An isoleucine on a strand of the target is the landmark of this site, and side chains from both antibody chains gather around it. The target is a DUF2188 domain-containing protein from Paraburkholderia, possibly a single domain of it, and the binder is an antibody Fv.

Target sequence: MTEEQKQTYALDPANKGWIVGWAVVRNSHWDLAGLFPAEEEVEAARSKLAGTYEVRHGSRKLGSNDFIGS

Starting design: VH: QVQLVQSGAEVKKPGSSVKVSCKSSGGNVKFNPISWVRQAPGQGLDWMGGIRLYDGTTAYAQKFQGRVTISADIFSNTAYMELNSLTSEDTAVYFCARARYYGNHLFVDVWGQGTTVTVSS VL: QSALTQPPAVSGTPGQRVTISCSGSDSNSDYNGVNWYQQFPGTAPKLLIYSTNKRPSVVPDRFSGSKSGTSASLAISGLQSEDEAEYYCAASDPGGISYVFGGGTQLTVL

The two are predicted to dock like this:
């Protein structure tokens, strides 16, 4: 995680090493396509992708594609 | 944190319908699927169906297909389950439950208090 | 989703370790997302374990989950009389919103 990412995303107080954000995900054949700090940014990104992608708010584990919805 | 509060107990006649509400507080139903699960007296948990409110996707267990309608209203933060053509076999406690994903695996983590529906003549 | 099979009953004495199994009815071998629930009579179920082996912070660490081949297991160590309850496994298809519960296992503490 870059210093810029640490400054942009809130840390998950319940899970050390996880950051909070808005994710674009595909549940069928799992794909974490992006994480964004603001809801507006994530919806813009989602709208450019296939209808199988959706928005989730939650936490991503740094250094992996693990994600848990809030 | 997140709580699900369901509508009160109902007594219904055979052939009628019931609509149970499930209001979420402390959370956002837009992004969490809501499942409906029933439990007849002395029986196990029986998944009825669910809704992913963000895109309006619904799924129903085959056992209930054609009799159940699940919906949600994002503005009231409330999900609904309507079951038609009731018989005495539908007497049960009906739960709503909030689901989350860990990766692409769904799990239910918050349950409503249950709504008792009694179907009798 | 295939049916999930659980033993209908298990028993143990205080202090023992007991396990409850959960297996699919077909050749489906991917149960990495098996979840476990505890239910006392007259109450809503409570999440114990999600994603095979993840435990919410409010759940005591004597509850644990594991997977072996096509079967998942819930283990309860240091068994207590308050653990007497019905236990359910559950799973979903990857990426789906559909869900299935096992038939339940009544745990009796002797």
């Amino acid at each position: 995680m870059t210093e810029e990412q640490k400054q942009t995303y809130a840390l998950d107080p319940a899970n050390k090493g996880w950051i909070v954000g808005w994710a674009v995900v595909r549940n069928s054949h799992w794909d974490l396509a992006g994480l964004f700090p603001a809801e507006e940014e994530v919806e813009a990104a989602r709208s450019k992708l296939a209808g199988t992608y959706e928005v989730r708010h939650g936490s991503r584990k740094l250094g992996s594609n693990d994600f848990i919805g809030s | 944190q997140v709580q699900l509060v369901q509508s009160g107990a109902e007594v219904k006649k055979p052939g009628s319908s019931v609509k149970v509400s499930c209001k979420s507080s402390g959370g956002n139903v837009k992004f969490n699927p809501i499942s409906w699960v029933r439990q007849a007296p002395g029986q196990g948990l029986d998944w009825m169906g669910g809704i992913r409110l963000y895109d309006g996707t619904t799924a129903y267990a085959q056992k209930f297909q054609g009799r159940v309608t699940i919906s949600a209203d994002i503005f009231s933060n409330t999900a609904y389950m309507e079951l038609n053509s009731l018989t005495s076999e539908d007497t049960a406690v009906y739960f709503c439950a909030r689901a989350r994903y860990y990766g692409n695996h769904l799990f239910v983590d918050v349950w409503g208090q249950g709504t008792t529906v009694t179907v009798s003549s | 989703q295939s049916a999930l099979t659980q033993p209908p009953a298990v028993s143990g004495t205080p202090g023992q370790r007991v396990t409850i199994s959960c297996s699919g009815s077909d050749s489906n071998s991917d149960y990495n997302g098996v979840n476990w629930y505890q239910q006392f009579p007259g109450t809503a179920p409570k999440l114990l374990i999600y994603s095979t082996n993840k435990r919410p912070s409010v759940v005591p660490d004597r509850f644990s989950g594991s997977k072996s081949g096509t079967s998942a297991s819930l283990a309860i160590s240091g068994l207590q009389s308050e653990d007497e309850a019905e236990y359910y496994c559950a799973a979903s298809d990857p990426g789906g919103i559909s869900y299935v519960f096992g038939g339940g296992t009544q745990l009796t503490v002797l």

H: and L: mark the binder's heavy and light chains, each numbered sequentially rather than by an antibody scheme; unprefixed residues belong to the target. The landmark is Ile68, met by H:Arg100, H:Tyr102, H:Phe107 and L:Tyr50. Every structure here is computed, and every verdict on binding is a prediction from a modeled interface, not a measurement.

## Mutant 1

Q: Is any binding benefit predicted from H:p.Thr57Lys?

A: No benefit, no harm. Neither side chain at this CDR-H2 position keeps contact with the target. H:Asp55 no longer sits near the like-charged Glu54, but to no evident advantage. The starting design remains the running best.

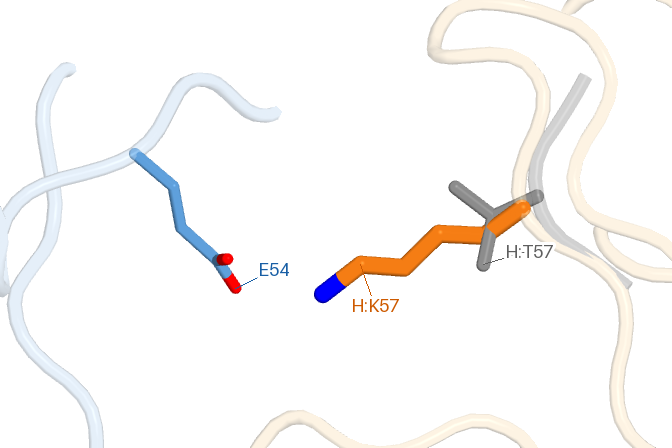
H:p.Thr57Lys near Glu54, with the old side chain gray, the new one orange and the target blue. In every panel, a dashed line is a polar contact in that particular model; the discussion ignores those that don't recur across predictions.

## Mutant 2

Q: Is H:p.Arg52Tyr expected to increase affinity for the target?

A: No; little change is expected. This CDR-H2 position gives up a salt bridge with Glu54 and lays a ring against Arg56, perhaps an even trade. Arginine stays.

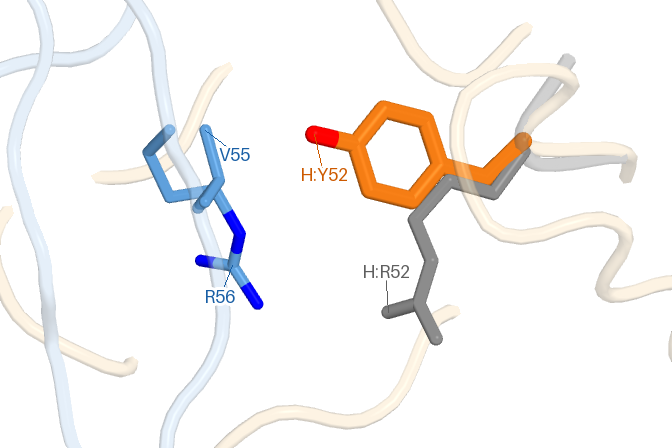
H:p.Arg52Tyr with Val55 and Arg56.

## Mutant 3

Q: Would you expect H:p.Arg52Leu, H:p.Gly103Tyr and H:p.Asn104Tyr together to help the binder engage?

A: No, they are predicted to hinder it. The original residues supply the Glu54 salt bridge and CDR-H3 hydrogen bonds to Arg56, Phe67 and Asn27. The mutant cannot be placed reliably, so the cause is unresolved. All three are dropped.

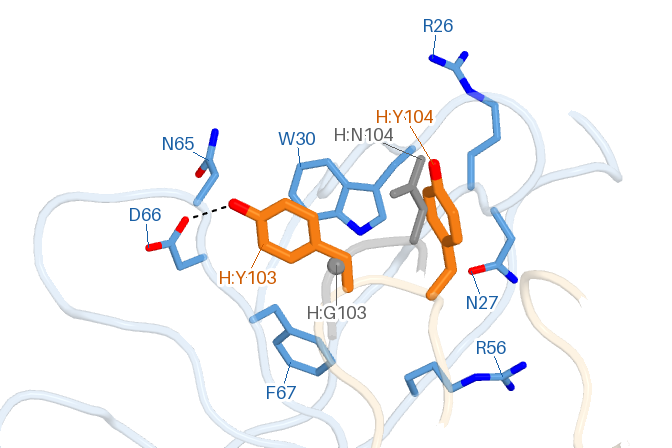
H:p.Gly103Tyr and H:p.Asn104Tyr with Asn27, Trp30, Arg56 and Phe67.

## Mutant 4

Q: Does H:p.Asn104Arg bring a predicted binding benefit?

A: Neither benefit nor harm. Like asparagine, arginine rests against Asn27 and Trp30 and hydrogen-bonds to the Asn27 backbone. It also reaches the Ser28 backbone, apparently to little effect. Asparagine stays.

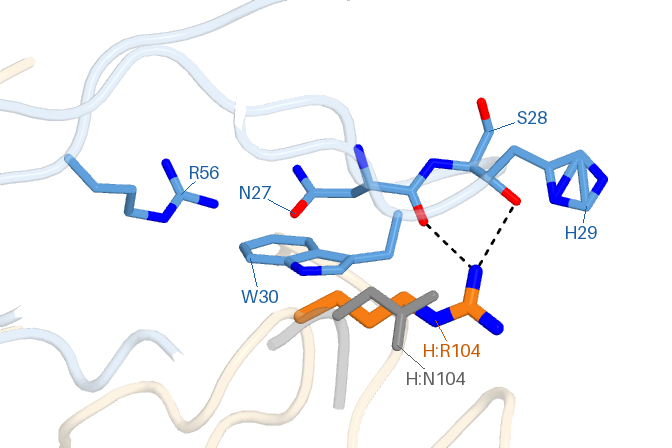
H:p.Asn104Arg with Asn27, Ser28 and Trp30.

## Mutant 5

Q: Is affinity expected to rise with H:p.Arg100Gly?

A: No; a decrease is expected. This CDR-H3 arginine covers Ile68 and hydrogen-bonds to the Gly69 backbone. Glycine has no side chain to offer and may loosen the loop, though the mutant's position is too uncertain to tell. Arginine stays.

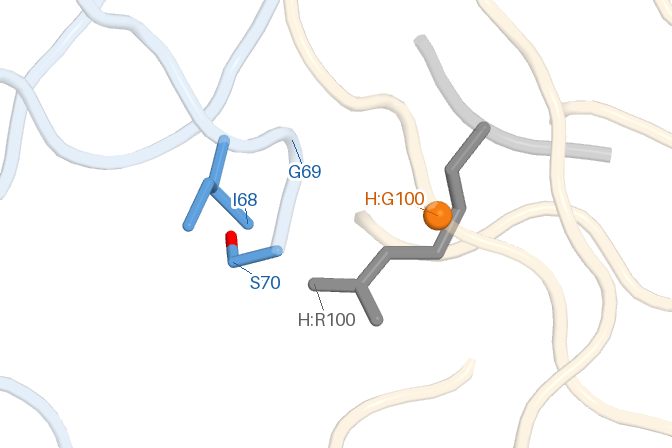
H:p.Arg100Gly with Ile68, Gly69 and Ser70.

## Mutant 6

Q: Would you expect H:p.Tyr101Ile to help engagement?

A: No, the model says it should hinder. Tyrosine lies against Arg56 while its backbone pairs with Gly69. A branched aliphatic group may suit arginine less well than a flat ring, but no dependable pose emerges to check this. Tyrosine stays.

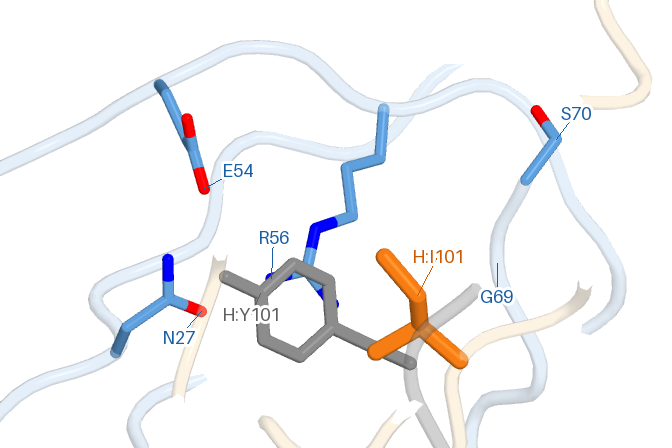
H:p.Tyr101Ile with Arg56, Gly69 and Ser70.

## Mutant 7

Q: Any predicted benefit from combining H:p.Asn32Phe, H:p.Tyr101Ile and L:p.Pro94Ser?

A: None. The set is a liability, and its pose is uncertain. In CDR-H1, phenylalanine cannot make asparagine's side-chain hydrogen bonds, and H:Asn32 bonds to the Ser70 backbone. L:Pro94 only grazes Asn27. The isoleucine, unfavorable alone, could account for the result. Nothing is kept.

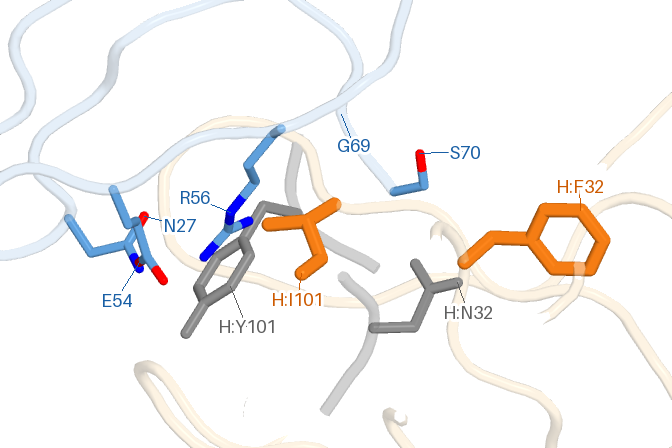
H:p.Tyr101Ile and H:p.Asn32Phe with Arg56, Gly69 and Ser70.

## Mutant 8

Q: Are H:p.Arg98Glu, H:p.Tyr102Trp and L:p.Gly95Lys expected to increase affinity?

A: No; a decrease is expected. H:Tyr102 contacts Trp18 and Ile68 and hydrogen-bonds to Asp66, while the other two positions merely brush the target. Tryptophan might be too bulky, but with two charge changes and no trustworthy pose, that is a guess. The starting design still leads.

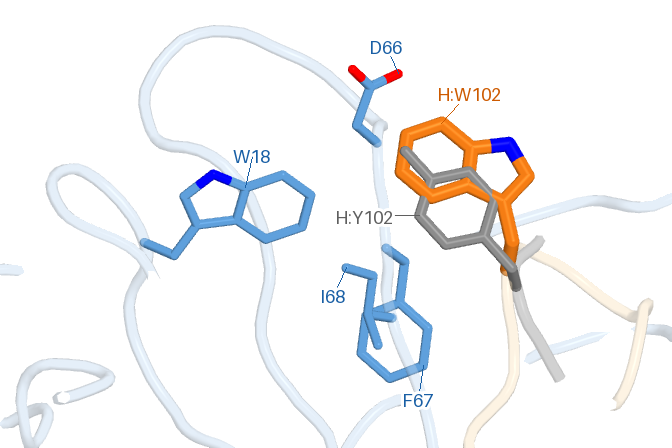
H:p.Tyr102Trp with Trp18, Asp66 and Ile68.

## Mutant 9

Q: Would you expect H:p.Phe31Leu, H:p.Thr57Lys and H:p.Tyr102Phe to help the binder engage?

A: Yes, they are predicted to help. In CDR-H1, position 31 shifts from Trp22 to His57, and its backbone bonds to Ser70. H:Phe102 loses the hydroxyl's bond to Asp66 and the Trp18 contact, but sits against Asp66 and Ile68. H:Lys57 still has no stable partner.

Nearby, H:Pro33 and H:Tyr101 settle against Ser70, the hydrogen bonds from H:Asn32 and H:Arg100 disappear, and H:Asp55 is no longer close to Glu54. Closer packing may outweigh the lost bonds, but no single mutation can be credited. All three enter the running best.

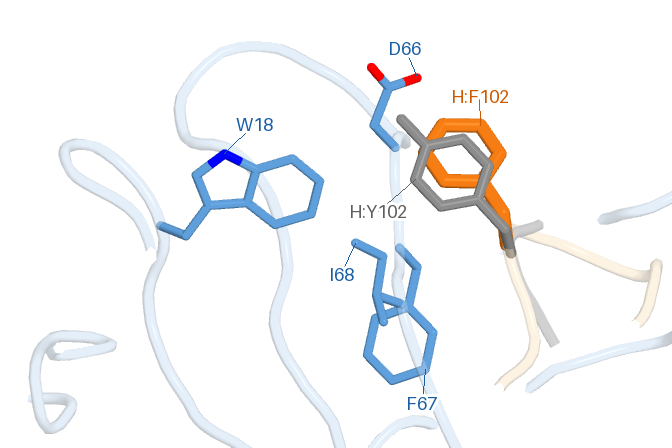
H:p.Tyr102Phe with Trp18, Asp66 and Ile68.

## Mutant 10

Q: Is a binding benefit predicted from H:p.Gly103Asn?

A: Yes, a predicted benefit. Asparagine preserves glycine's backbone pairing with Phe67, and its side chain adds a hydrogen bond to that same backbone. It also meets Trp30, and its own backbone bonds to Arg56. A compact amide seems well suited to this strand edge. This becomes the running best.

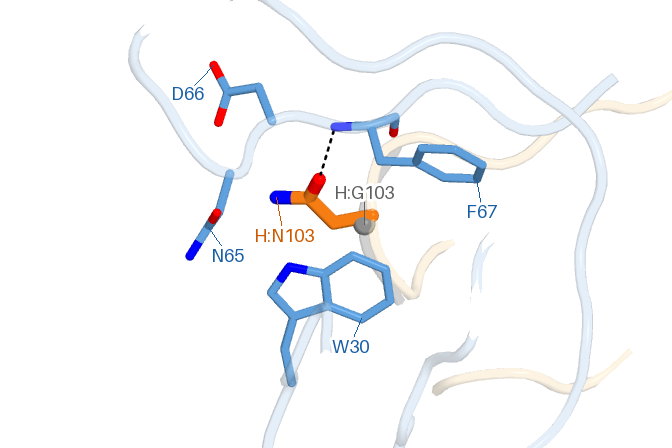
H:p.Gly103Asn with Trp30, Asp66 and Phe67.

## Mutant 11

Q: Is H:p.Asp55Ser expected to increase affinity?

A: Yes, an increase is expected, although neither residue steadily touches the target. New hydrogen bonds appear elsewhere: H:Arg52 to the Ser70 backbone, H:Tyr54 to Glu43, and H:Asn103 to Asp66. Removing a negative charge may let CDR-H2 settle better against an acidic surface. Serine joins the running best.

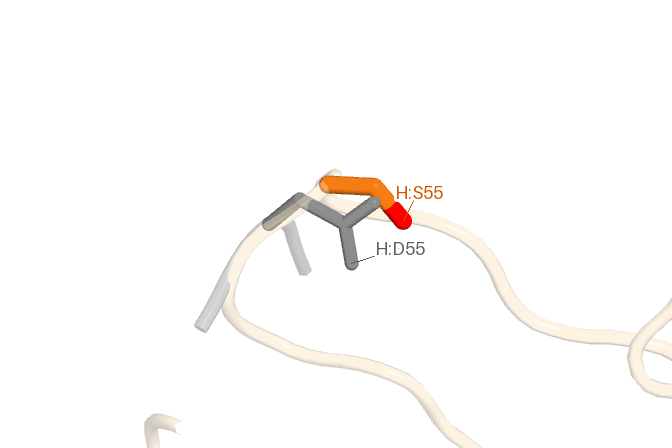
H:p.Asp55Ser, with no target residue close enough to draw.

## Mutant 12

Q: Would you expect H:p.Tyr54Glu to help engagement?

A: No, it is predicted to hinder. This CDR-H2 tyrosine lies on Trp22 and Val55 and hydrogen-bonds to the helical Glu39 and Glu43. Glutamate hardly reaches Trp22 and Ser70, and those acids probably repel it. The H:Asn103 bond to Asp66 and the H:Phe107 contact with Ile68 also go. Tyrosine stays.

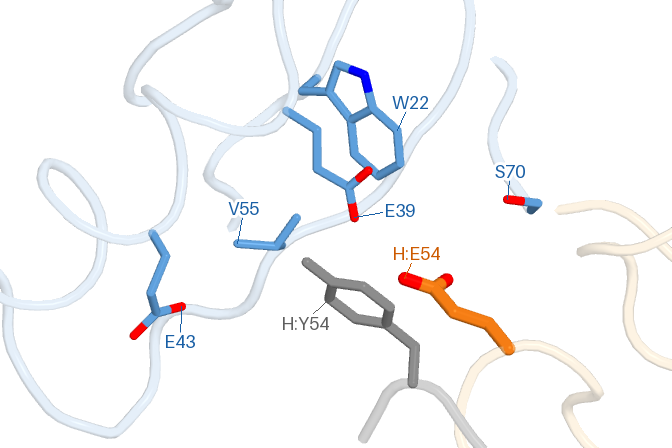
H:p.Tyr54Glu with Trp22, Glu39, Glu43 and Val55.

## Mutant 13

Q: Any predicted binding benefit from H:p.Leu31Gly?

A: None. It's a liability. In the running best, leucine now leans on Trp22, whereas glycine only skims Ser70. The tryptophan seems to need a hydrophobic partner, so leucine stays.

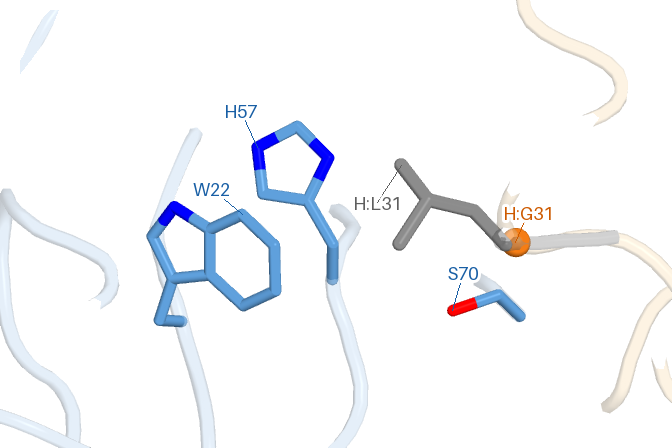
H:p.Leu31Gly with Trp22, His57 and Ser70.

## Mutant 14

Q: Are H:p.Phe102Leu, L:p.Tyr31Val and L:p.Gly95Arg expected to increase affinity?

A: No; a large decrease is expected. Where phenylalanine fits against Asp66 and Ile68, leucine makes only glancing contact with Phe67 and Ile68, and H:Arg52 loses its bond to Ser70. Light-chain position 31 stays clear of the target, while L:Arg95 gains a backbone bond to Asn27. The missing ring is a plausible cause, though it is not tested alone. None is kept.

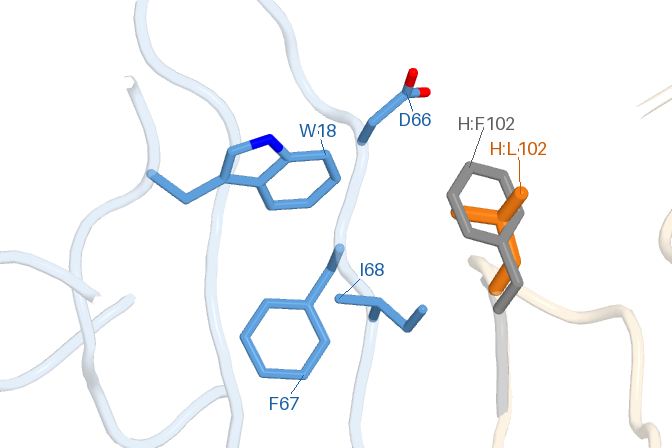
H:p.Phe102Leu with Asp66, Phe67 and Ile68.

## Mutant 15

Q: Would you expect H:p.Phe107Met to help engagement?

A: No, predicted engagement seems unaffected. Methionine takes over the Ile68 contact, suggesting that this CDR-H3 position needs hydrophobic bulk but not necessarily a ring. Phenylalanine stays.

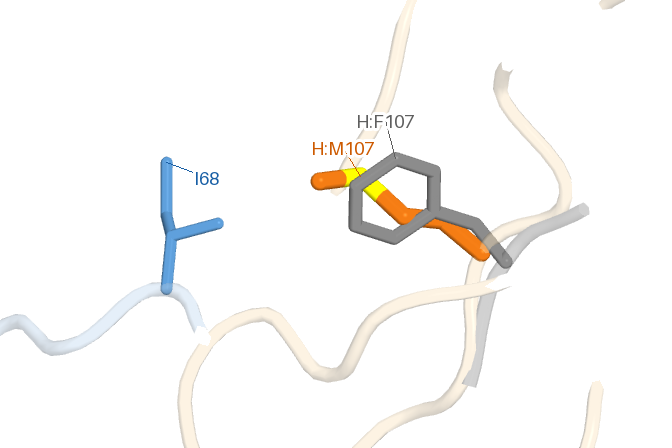
H:p.Phe107Met with Ile68.

## Mutant 16

Q: Is any binding benefit predicted from L:p.Tyr31Asn?

A: No benefit, no harm. Neither the ring nor the amide at this CDR-L1 position holds on to the target, so there seems little to lose. The running best stands.

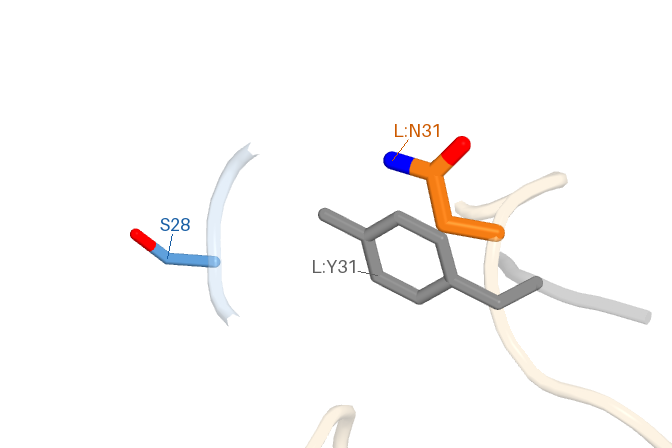
L:p.Tyr31Asn near Ser28.

## Mutant 17

Q: Is L:p.Tyr31Ala expected to increase affinity?

A: No; essentially no change is expected. Alanine likewise makes no lasting contact, supporting the view that this side chain contributes little. Tyrosine stays.

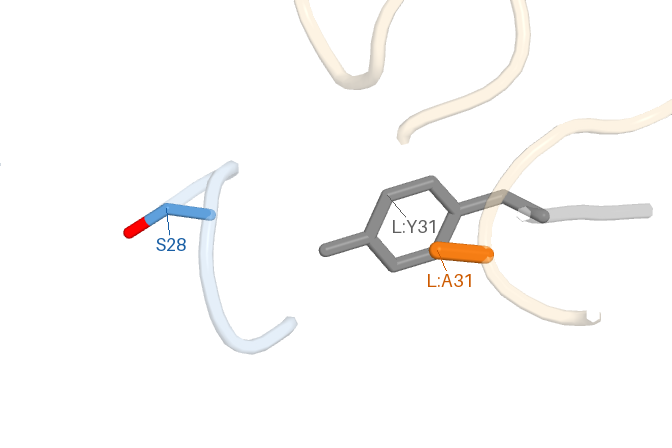
L:p.Tyr31Ala near Ser28.

## Mutant 18

Q: Would you expect H:p.Phe102Val, H:p.Asn104His and L:p.Pro94Ser to help the binder engage?

A: No, they are predicted to hinder it greatly. Valine reaches Ile68 but not Asp66. Histidine still lies against Asn27 and Trp30 but loses the bond to the Asn27 backbone, and L:Ser94 loses proline's faint contact.

H:Tyr54 gains packing against Glu43, but H:Arg100 and H:Phe107 both leave Ile68, and H:Asn103 releases Asp66. As in mutant 14, a smaller residue at H:102 accompanies a large setback, though the companion mutations may contribute. All three are dropped.

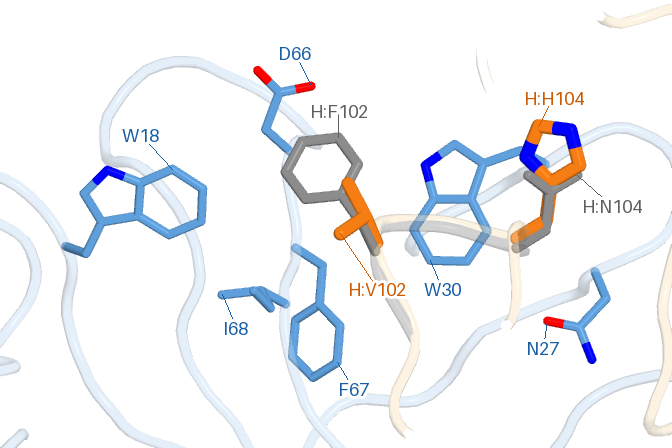
H:p.Phe102Val and H:p.Asn104His with Asn27, Trp30, Asp66 and Ile68.

## The best design and its lessons

Mutant 11 is the overall best, carrying H:p.Phe31Leu, H:p.Asp55Ser, H:p.Thr57Lys, H:p.Tyr102Phe and H:p.Gly103Asn. It is predicted to bind far better than the starting design, and its interface is modeled with confidence.

Final design: VH: QVQLVQSGAEVKKPGSSVKVSCKSSGGNVKLNPISWVRQAPGQGLDWMGGIRLYSGKTAYAQKFQGRVTISADIFSNTAYMELNSLTSEDTAVYFCARARYFNNHLFVDVWGQGTTVTVSS VL: QSALTQPPAVSGTPGQRVTISCSGSDSNSDYNGVNWYQQFPGTAPKLLIYSTNKRPSVVPDRFSGSKSGTSASLAISGLQSEDEAEYYCAASDPGGISYVFGGGTQLTVL

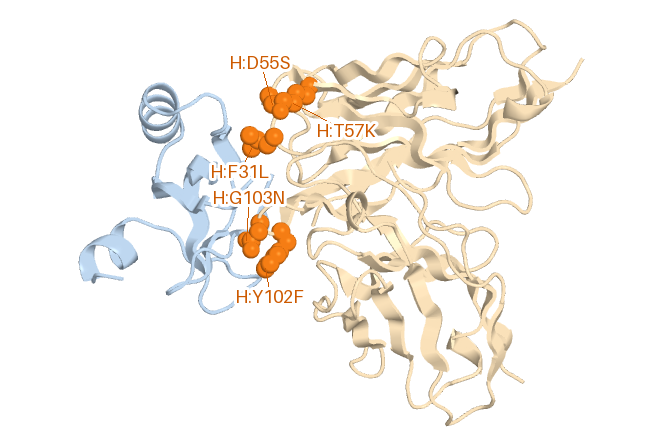
The final complex, target pale blue and binder pale orange, with side chains that differ from the start as orange spheres.

The predictions favor a CDR-H3 that pairs with the target's backbone at Phe67 and Gly69 while surrounding Ile68. That means arginine at H:100, tyrosine at H:101 against Arg56, phenylalanine at H:102, and phenylalanine or methionine at H:107, joined by the framework's L:Tyr50. A small amide suits H:103, and either asparagine or arginine at H:104 serves the Asn27 and Trp30 patch.

Around that core, they favor a hydrophobic side chain at H:31 for Trp22, tyrosine at H:54 to combine packing with hydrogen bonds to Glu39 and Glu43, and neutral serine at H:55. H:52 accepts arginine or tyrosine, while H:57 and L:31 appear tolerant.

They disfavor acids at H:54 and H:55, glycine at H:31 or H:100, and isoleucine at H:101. Smaller aliphatic residues at H:102 also look best avoided, although that evidence comes only from combined mutations.